Mutating a minibinder against a Chitinophaga ECF sigma factor

The starting design was a helical minibinder of 63 residues, modelled with its first helix lying across a mostly helical surface of its target, an RNA polymerase sigma-70 factor (ECF subfamily) from Chitinophaga.

Target sequence: MTAHSTDIALFHLVKANSIEGFTALYARHWEELYGYAFKILPDKDHVEDVLQELFLHIWDKRDTINIESSVKAYLFKSLKNRIYNFLKANAVKHAHYQVLLNSISSLAEEDTIIEKKEHTKRLLHHLEVLPDKMRRIAKLYLMEGLNIKEISDHLSLSEHTIRNQLNNVRRRLLRK

Starting design: MTEREEIRRILRVLRAVMRLLRAARNNGTPSRSEIRRRIRELIEASPDNPTLAKIARSALREL

Predicted structure:
């Protein structure tokens, strides 16, 4: 059974009001979606909000959503649109969001390329190739969910150092 | 509680469980006993939600 066939079956379960199907669909895709959003959004709280709203929308609108070809393509397109709307709504307050908006507009023209790359790469795989210090910080932040203050206390490093390392993580993920 | 609020709670628990399972499988930390303890705390924090309890118990069996 191909990955495409499994996604379609899980989505049919969602349309049949199956919480088990819904949680399985989330479990299959959350890491790739999270990694994509984290490359663009300024922190994990924003990434988590966007992902939560995406899956809430899928559940809310399960009766009307019709996916005929690719559930994964639908998820990434919907995620990208939500990231765009988030950045647009906040661009007045945060001037650097205009740079991110321009990046997303460029990525919209490369949806097929992004979909193929995201099929073969996972967030955890990208983290394993980081230098040791950077990898430790990234895992605590992204995998274990610690905030910057908690990581600072855990590793006895300044919050400034941890923010710099997370920015370096983001830059390395964007090159890939 | 609304259906939307219930799904939001399910997503929060599911996110926590997925992160714990991934860490246990790939990194060996936190320890399996510590992960079981954290998952039990999630179950006890949601005593009135059988769906959340099923998710958490399934995660415990995966360890």
């Amino acid at each position: 059974m191909t990955a495409h066939s499994t996604d379609i079956a899980l989505f049919h379960l969602v349309k049949a009001n199956s919480i088990e199907g819904f949680t399985a669909l989330y479990a299959r895709h959350w890491e790739e979606l999270y990694g994509y959003a984290f490359k663009i959004l300024p922190d994990k709280d924003h990434v988590e909000d966007v992902l939560q709203e995406l899956f809430l929308h899928i559940w809310d609108k399960r009766d009307t959503i019709n996916i005929e070809s690719s559930v994964k393509a639908y998820l990434f397109k919907s995620l990208k649109n939500r990231i765009y709307n988030f950045l647009k709504a906040n661009a007045v307050k945060h001037a650097h969001y205009q740079v991110l908006l321009n990046s997303i507009s460029s990525l919209a023209e490369e949806d097929t390329i992004i979909e193929k790359k995201e099929h073969t790469k996972r967030l955890l795989h990208h983290l394993e190739v980081l230098p040791d210090k950077m990898r430790r910080i990234a895992k605590l932040y992204l995998m274990e969910g610690l905030n910057i203050k908690e990581i600072s206390d855990h590793l006895s490093l300044s919050e400034h150092t941890i923010r710099n390392q997370l920015n370096n993580v983001r830059r390395r993920l964007l090159r890939k | 509680m609304t259906e939307r609020e219930e799904i939001r709670r399910i997503l929060r628990v599911l996110r926590a469980v997925m992160r714990l399972l991934r860490a246990a499988r790939n990194n060996g930390t936190p320890s399996r006993s510590e992960i079981r303890r954290r998952i039990r705390e999630l179950i006890e924090a949601s005593p009135d939600n059988p769906t959340l309890a099923k998710i958490a118990r399934s995660a415990l069996r995966e360890l």

The binder's Ile7, Leu11, Leu14 and Met18 formed a hydrophobic stripe over target residues including Phe22, Tyr26, Trp30, Leu56 and Trp59. Alongside, its Arg4 paired with the target's Glu53 and Asp60, and its Arg15 and Arg19 with Glu48. All structures were computed, and so was every verdict on whether binding rose, fell or held steady; nothing was measured.

The first trial, p.Arg12Glu, left predicted binding about the same. The binder's Arg12 had only grazed the target's Gln52, and glutamate did likewise, suggesting that charge mattered little at this fringe position. The starting design remained the current lead.

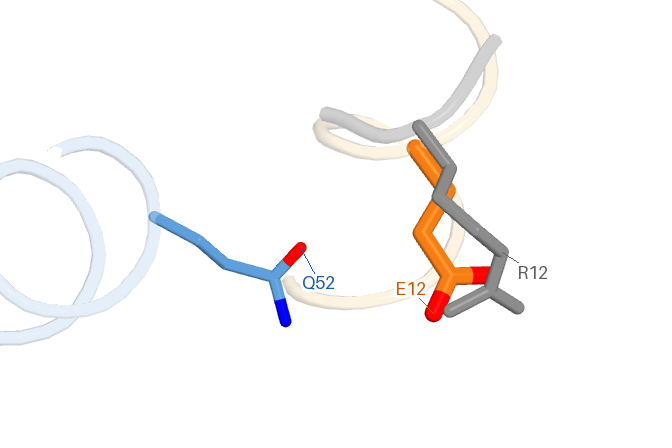
The p.Arg12Glu site beside target Gln52, with the old side chain gray, the new one orange and target residues blue. Dashes in these pictures mark polar contacts in a single prediction; a bond that most other predictions lack is treated as absent in the text.

Next, p.Leu14Phe gave a predicted loss. The binder's Leu14 had rested against the target's Thr23 and Tyr26, whereas the variant could not be placed reliably. The rigid ring may have been too bulky for that spot.

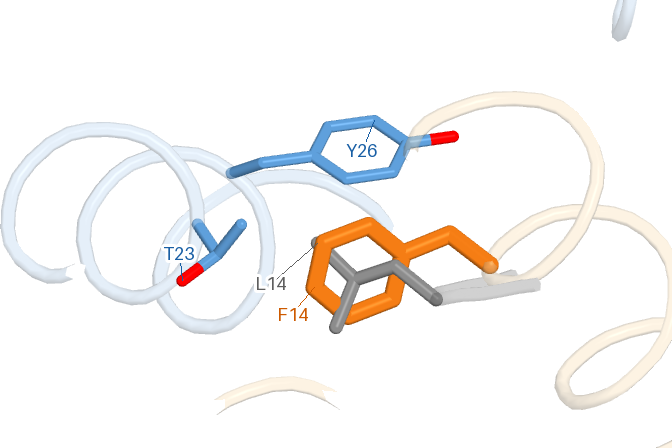
The p.Leu14Phe mutation with target Thr23 and Tyr26.

At the same position, p.Leu14Thr made no appreciable predicted difference and was not kept. Threonine still touched the target's Thr23 and Tyr26, although the binder's Leu11 slipped off target Leu56. The site seemed to accept a smaller side chain more readily than a larger one.

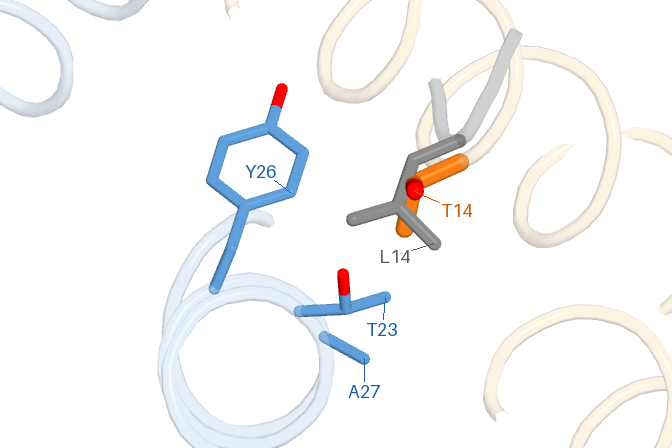
The p.Leu14Thr mutation with target Thr23, Tyr26 and Ala27.

Together, p.Arg15Phe and p.Arg19Gln produced a predicted gain and became the current lead. The binder's Arg15 had engaged only the target's Glu48, but phenylalanine settled among Trp30, Tyr34, Val47, Leu51, Lys44 and Glu48. Binder Gln19 gave up arginine's salt bridge to Glu48 and hydrogen bond to the Leu142 backbone, kept a hydrogen bond to Tyr34, and lay against Trp30, Tyr34 and Lys44. Filling a largely nonpolar pocket plausibly outweighed the lost charge pairs, though neither mutation was tested alone.

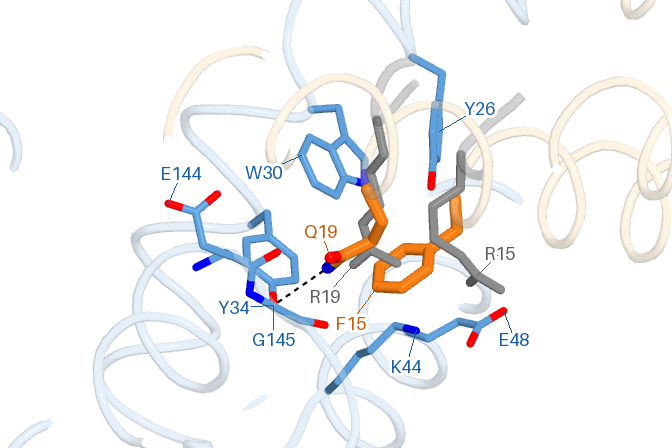
The p.Arg15Phe and p.Arg19Gln mutations with target Tyr26, Trp30, Tyr34, Lys44, Glu48, Glu144 and Gly145.

A predicted gain followed from p.Met18Gln, which was carried forward. The binder's methionine had touched the target's Tyr26, Ala27 and Trp30; glutamine retained only Ala27 and Trp30. An amide might suit a partly exposed position, but the contacts did not explain the improvement.

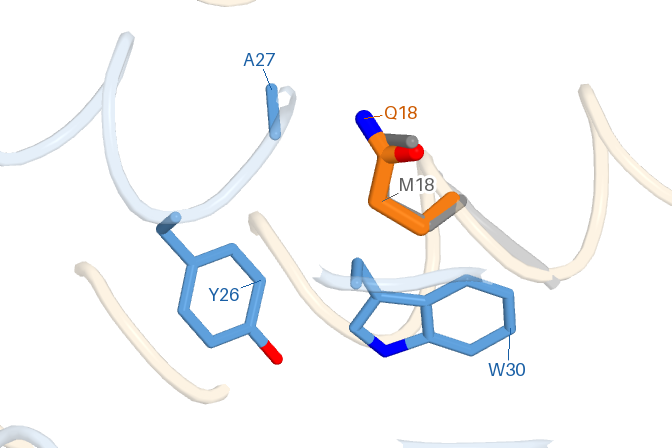
The p.Met18Gln mutation with target Tyr26, Ala27 and Trp30.

With p.Gln19Leu, predicted binding held steady, and the current lead stood. Leucine covered the same target residues, Trp30, Tyr34 and Lys44, without the hydrogen bond to Tyr34. That bond appeared dispensable, or perhaps nonpolar packing compensated for it.

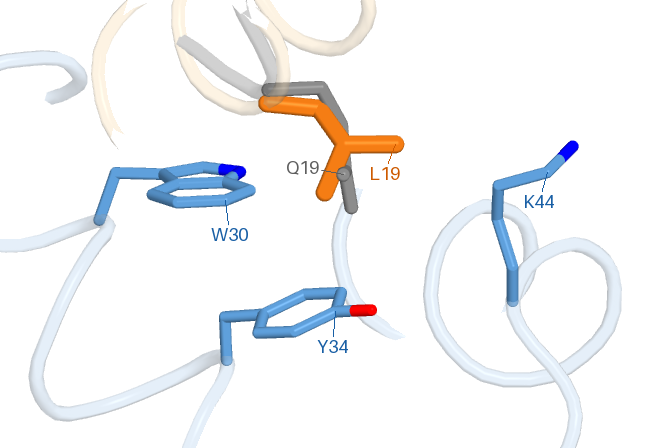
The p.Gln19Leu mutation with target Trp30, Tyr34 and Lys44.

The p.Arg12Tyr trial ended in a predicted loss. Tyrosine, like arginine, merely brushed the target's Glu48 and Gln52, while the binder's Arg8 lost its hydrogen bond to Gln52 and salt bridge to Glu53. Since glutamate had been tolerated here, disturbance of a neighbour by the ring seemed a likelier cause than removal of the positive charge.

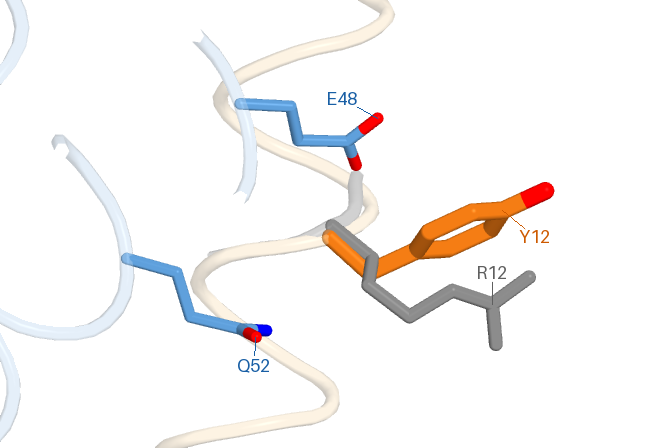
The p.Arg12Tyr mutation with target Glu48 and Gln52.

Combining p.Ile7Ser with p.Phe15Leu brought a large predicted loss. The binder's Ile7 had sat against the target's Phe22, Leu56 and Trp59, and its Phe15 in the pocket by Trp30 and Tyr34. No dependable pose emerged for the variant. Shrinking two hydrophobic anchors at once probably left too little grip, but their shares could not be separated.

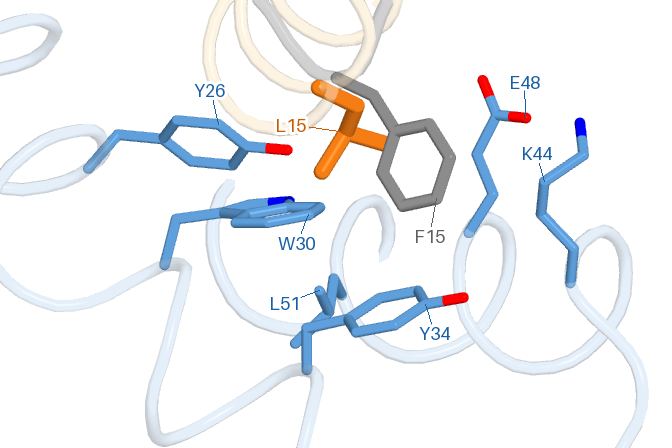
The p.Phe15Leu variant laid onto the earlier design's pose, with target Tyr26, Trp30, Tyr34, Lys44, Glu48 and Leu51.

For p.Leu11Ile with p.Phe15Leu, the predicted loss was large. Binder Ile11 kept the target's Phe22, Gln52, Phe55 and Leu56 but missed Tyr26, and Leu15 no longer reached Lys44 or Leu51. Leucine appeared to underfill the phenylalanine pocket, consistent with the previous trial, although isoleucine's branching near the backbone could also have contributed.

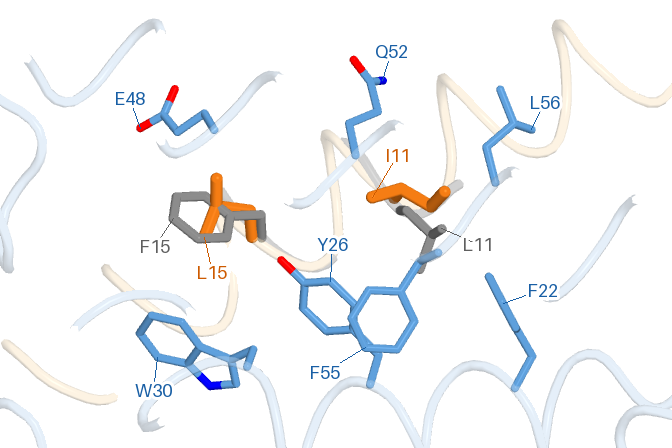
The p.Leu11Ile and p.Phe15Leu mutations, old binder laid onto the new pose, with target Phe22, Tyr26, Trp30, Glu48, Gln52, Phe55 and Leu56.

The pair p.Ile7Leu and p.Asn27Phe yielded a predicted gain, and both entered the current lead. Binder Leu7 preserved isoleucine's contacts with the target's Phe22, Leu56 and Trp59. At the end of the first helix, where Asn27 had made no lasting contact, phenylalanine reached the target's Thr120, Leu124 and Met143. The binder's Asn26 also gained a hydrogen bond to target Glu31, and its Pro30 met Glu144. Covering a further hydrophobic patch was a plausible explanation, though the two mutations were not separated.

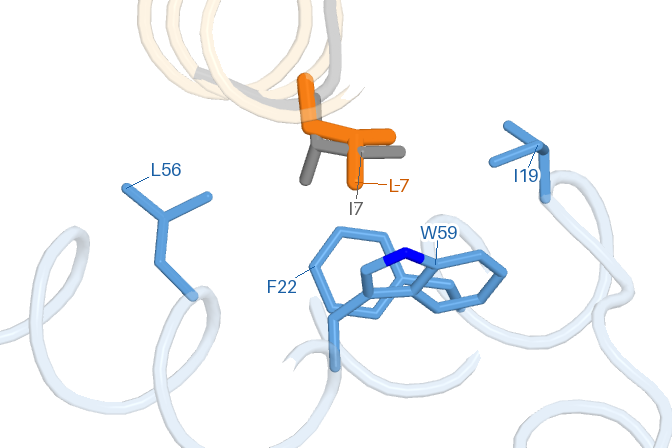
The p.Ile7Leu mutation, old binder laid onto the new pose, with target Ile19, Phe22, Leu56 and Trp59.

A large predicted loss came with p.Gln19Leu and p.Asn49Trp. Binder Leu19 again kept its packing without the hydrogen bond to target Tyr34, and the bond from binder Asn26 to target Glu31 disappeared. Loop position 49 had no stable target contact as either residue. Leucine had been neutral in an earlier lead, so suspicion fell on tryptophan, but the contacts did not account for so large a drop.

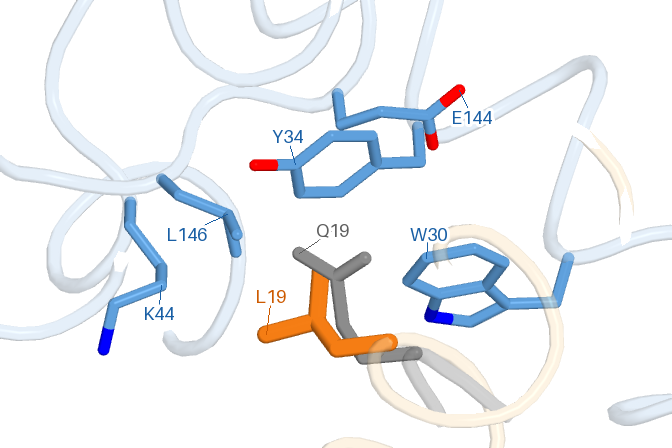
The p.Gln19Leu mutation, old binder laid onto the new pose, with target Trp30, Tyr34, Lys44, Glu144 and Leu146.

On its own, p.Pro30Lys registered a predicted loss. The binder's Pro30, in the loop after the first helix, had leaned on the target's Glu144. Lysine found no consistent partner despite that nearby acid, and binder Asn26 lost its bond to target Glu31. Proline's rigidity may have held this region in position.

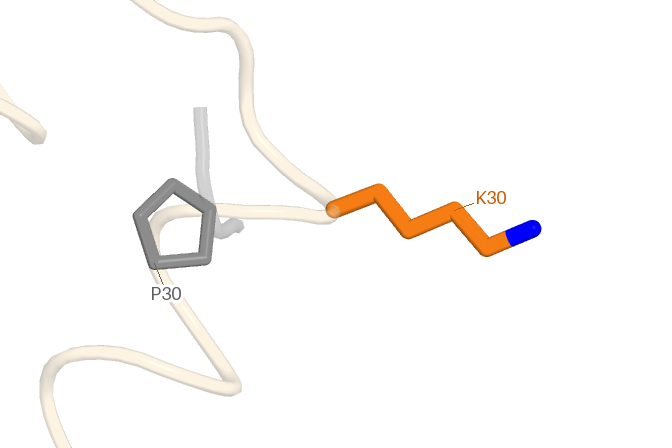
The p.Pro30Lys mutation, old binder laid onto the new pose, with no target residue close enough to be drawn.

Introducing p.Phe27Val and p.Arg38Phe caused a large predicted loss. Binder Val27 touched the target's Leu140 instead of Thr120, Leu124 and Met143. Arg38, on the binder's second helix, had formed a salt bridge and backbone hydrogen bond with target Glu144 and rested on Leu146; phenylalanine replaced none of this. Losing the hydrophobic reach, the charge pair or both could have been responsible.

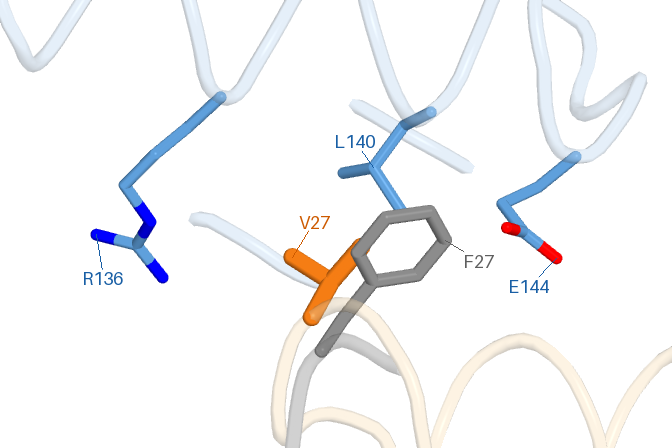
The p.Phe27Val mutation, old binder laid onto the new pose, with target Arg136, Leu140 and Glu144.

When p.Asn49Trp was joined by p.Lys54Arg, a large predicted loss resulted. Arg54, on the binder's third helix, preserved lysine's salt bridge to target Glu20, and Trp49 again had no settled contact. Elsewhere, binder Asn26 parted from target Glu31, and Phe27 from Thr120. These modest shifts left the size of the loss unexplained.

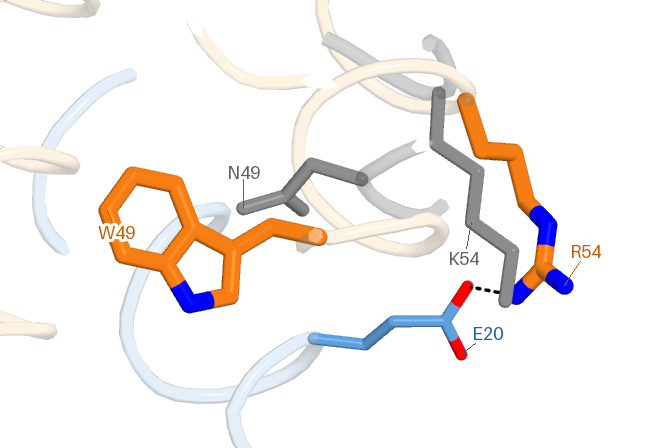
The p.Lys54Arg and p.Asn49Trp mutations with target Glu20.

Pairing p.Gln19Leu with p.Lys54Arg left predicted binding essentially unchanged, and neither was adopted. Binder Leu19 lacked the hydrogen bond to target Tyr34 but added a contact with Gly145, while Arg54 touched Glu20 without a salt bridge. Each had accompanied p.Asn49Trp in a large predicted loss, so their neutrality together pointed to tryptophan, perhaps through distortion of the binder's own loop.

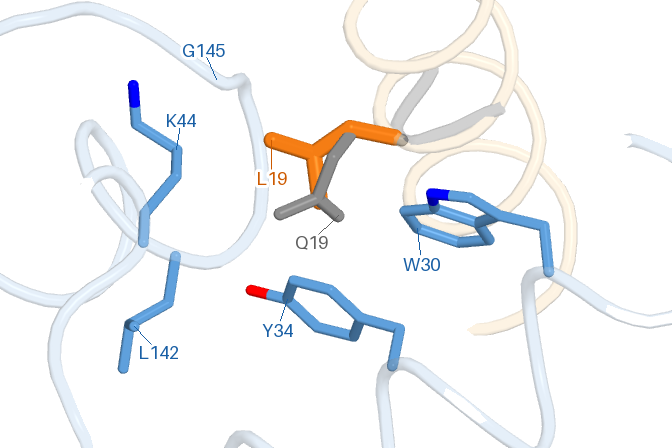
The p.Gln19Leu mutation with target Trp30, Tyr34, Lys44, Leu142 and Gly145.

The combination of p.Phe15His and p.Ile55Val showed a large predicted loss. Binder His15 formed hydrogen bonds to the target's Tyr26 and Glu48 but lost Lys44, Val47 and Leu51, and binder Gln19 lost its bond to Tyr34. Position 55 only skimmed target Thr23 before and after. As with leucine, poorer filling of the pocket seemed likely, although an effect of valine within the binder could not be excluded.

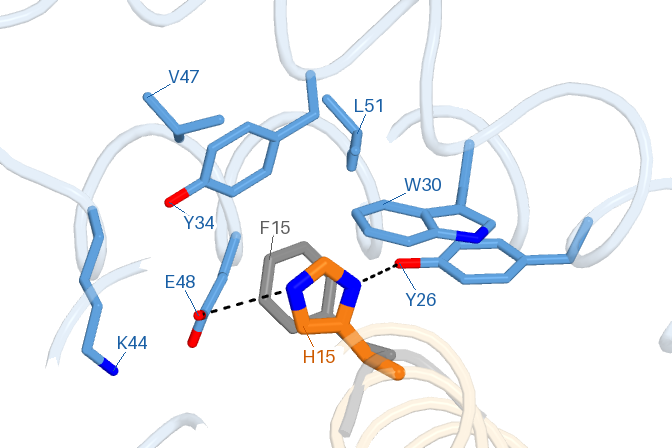
The p.Phe15His mutation with target Tyr26, Trp30, Tyr34, Lys44, Val47, Glu48 and Leu51.

The best design overall carried p.Ile7Leu, p.Arg15Phe, p.Met18Gln, p.Arg19Gln and p.Asn27Phe. It showed a large predicted gain over the start, with a confidently modelled interface.

Final design: MTEREELRRILRVLFAVQQLLRAARNFGTPSRSEIRRRIRELIEASPDNPTLAKIARSALREL

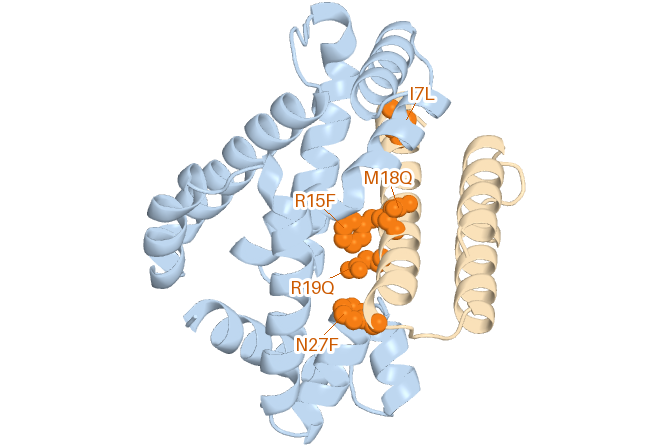
The whole final complex, target pale blue and binder pale orange, with side chains that differ from the start as orange spheres.

The predictions favored a binder with hydrophobic anchors spaced along its first helix: leucines at 7 and 11 over the target's Phe22 and Leu56, phenylalanine at 15 in the Trp30 and Tyr34 pocket, and phenylalanine at 27 against Leu124 and Met143. Between these, the binder did best with glutamine at 18, and accepted leucine or threonine at 14 and glutamine or leucine at 19. Around them, the favored design kept Pro30 and Arg38 against target Glu144, Arg4 against Glu53 and Asp60, and Asn26 bonded to Glu31.

The predictions disfavored aromatic rings at binder positions 12 and 14 and lysine at 30. From paired mutations only, they also argued against serine at 7, isoleucine at 11, leucine or histidine at 15, valine at 27, phenylalanine at 38 and tryptophan at 49. Large rings were favored where the target offered a nonpolar surface to receive them.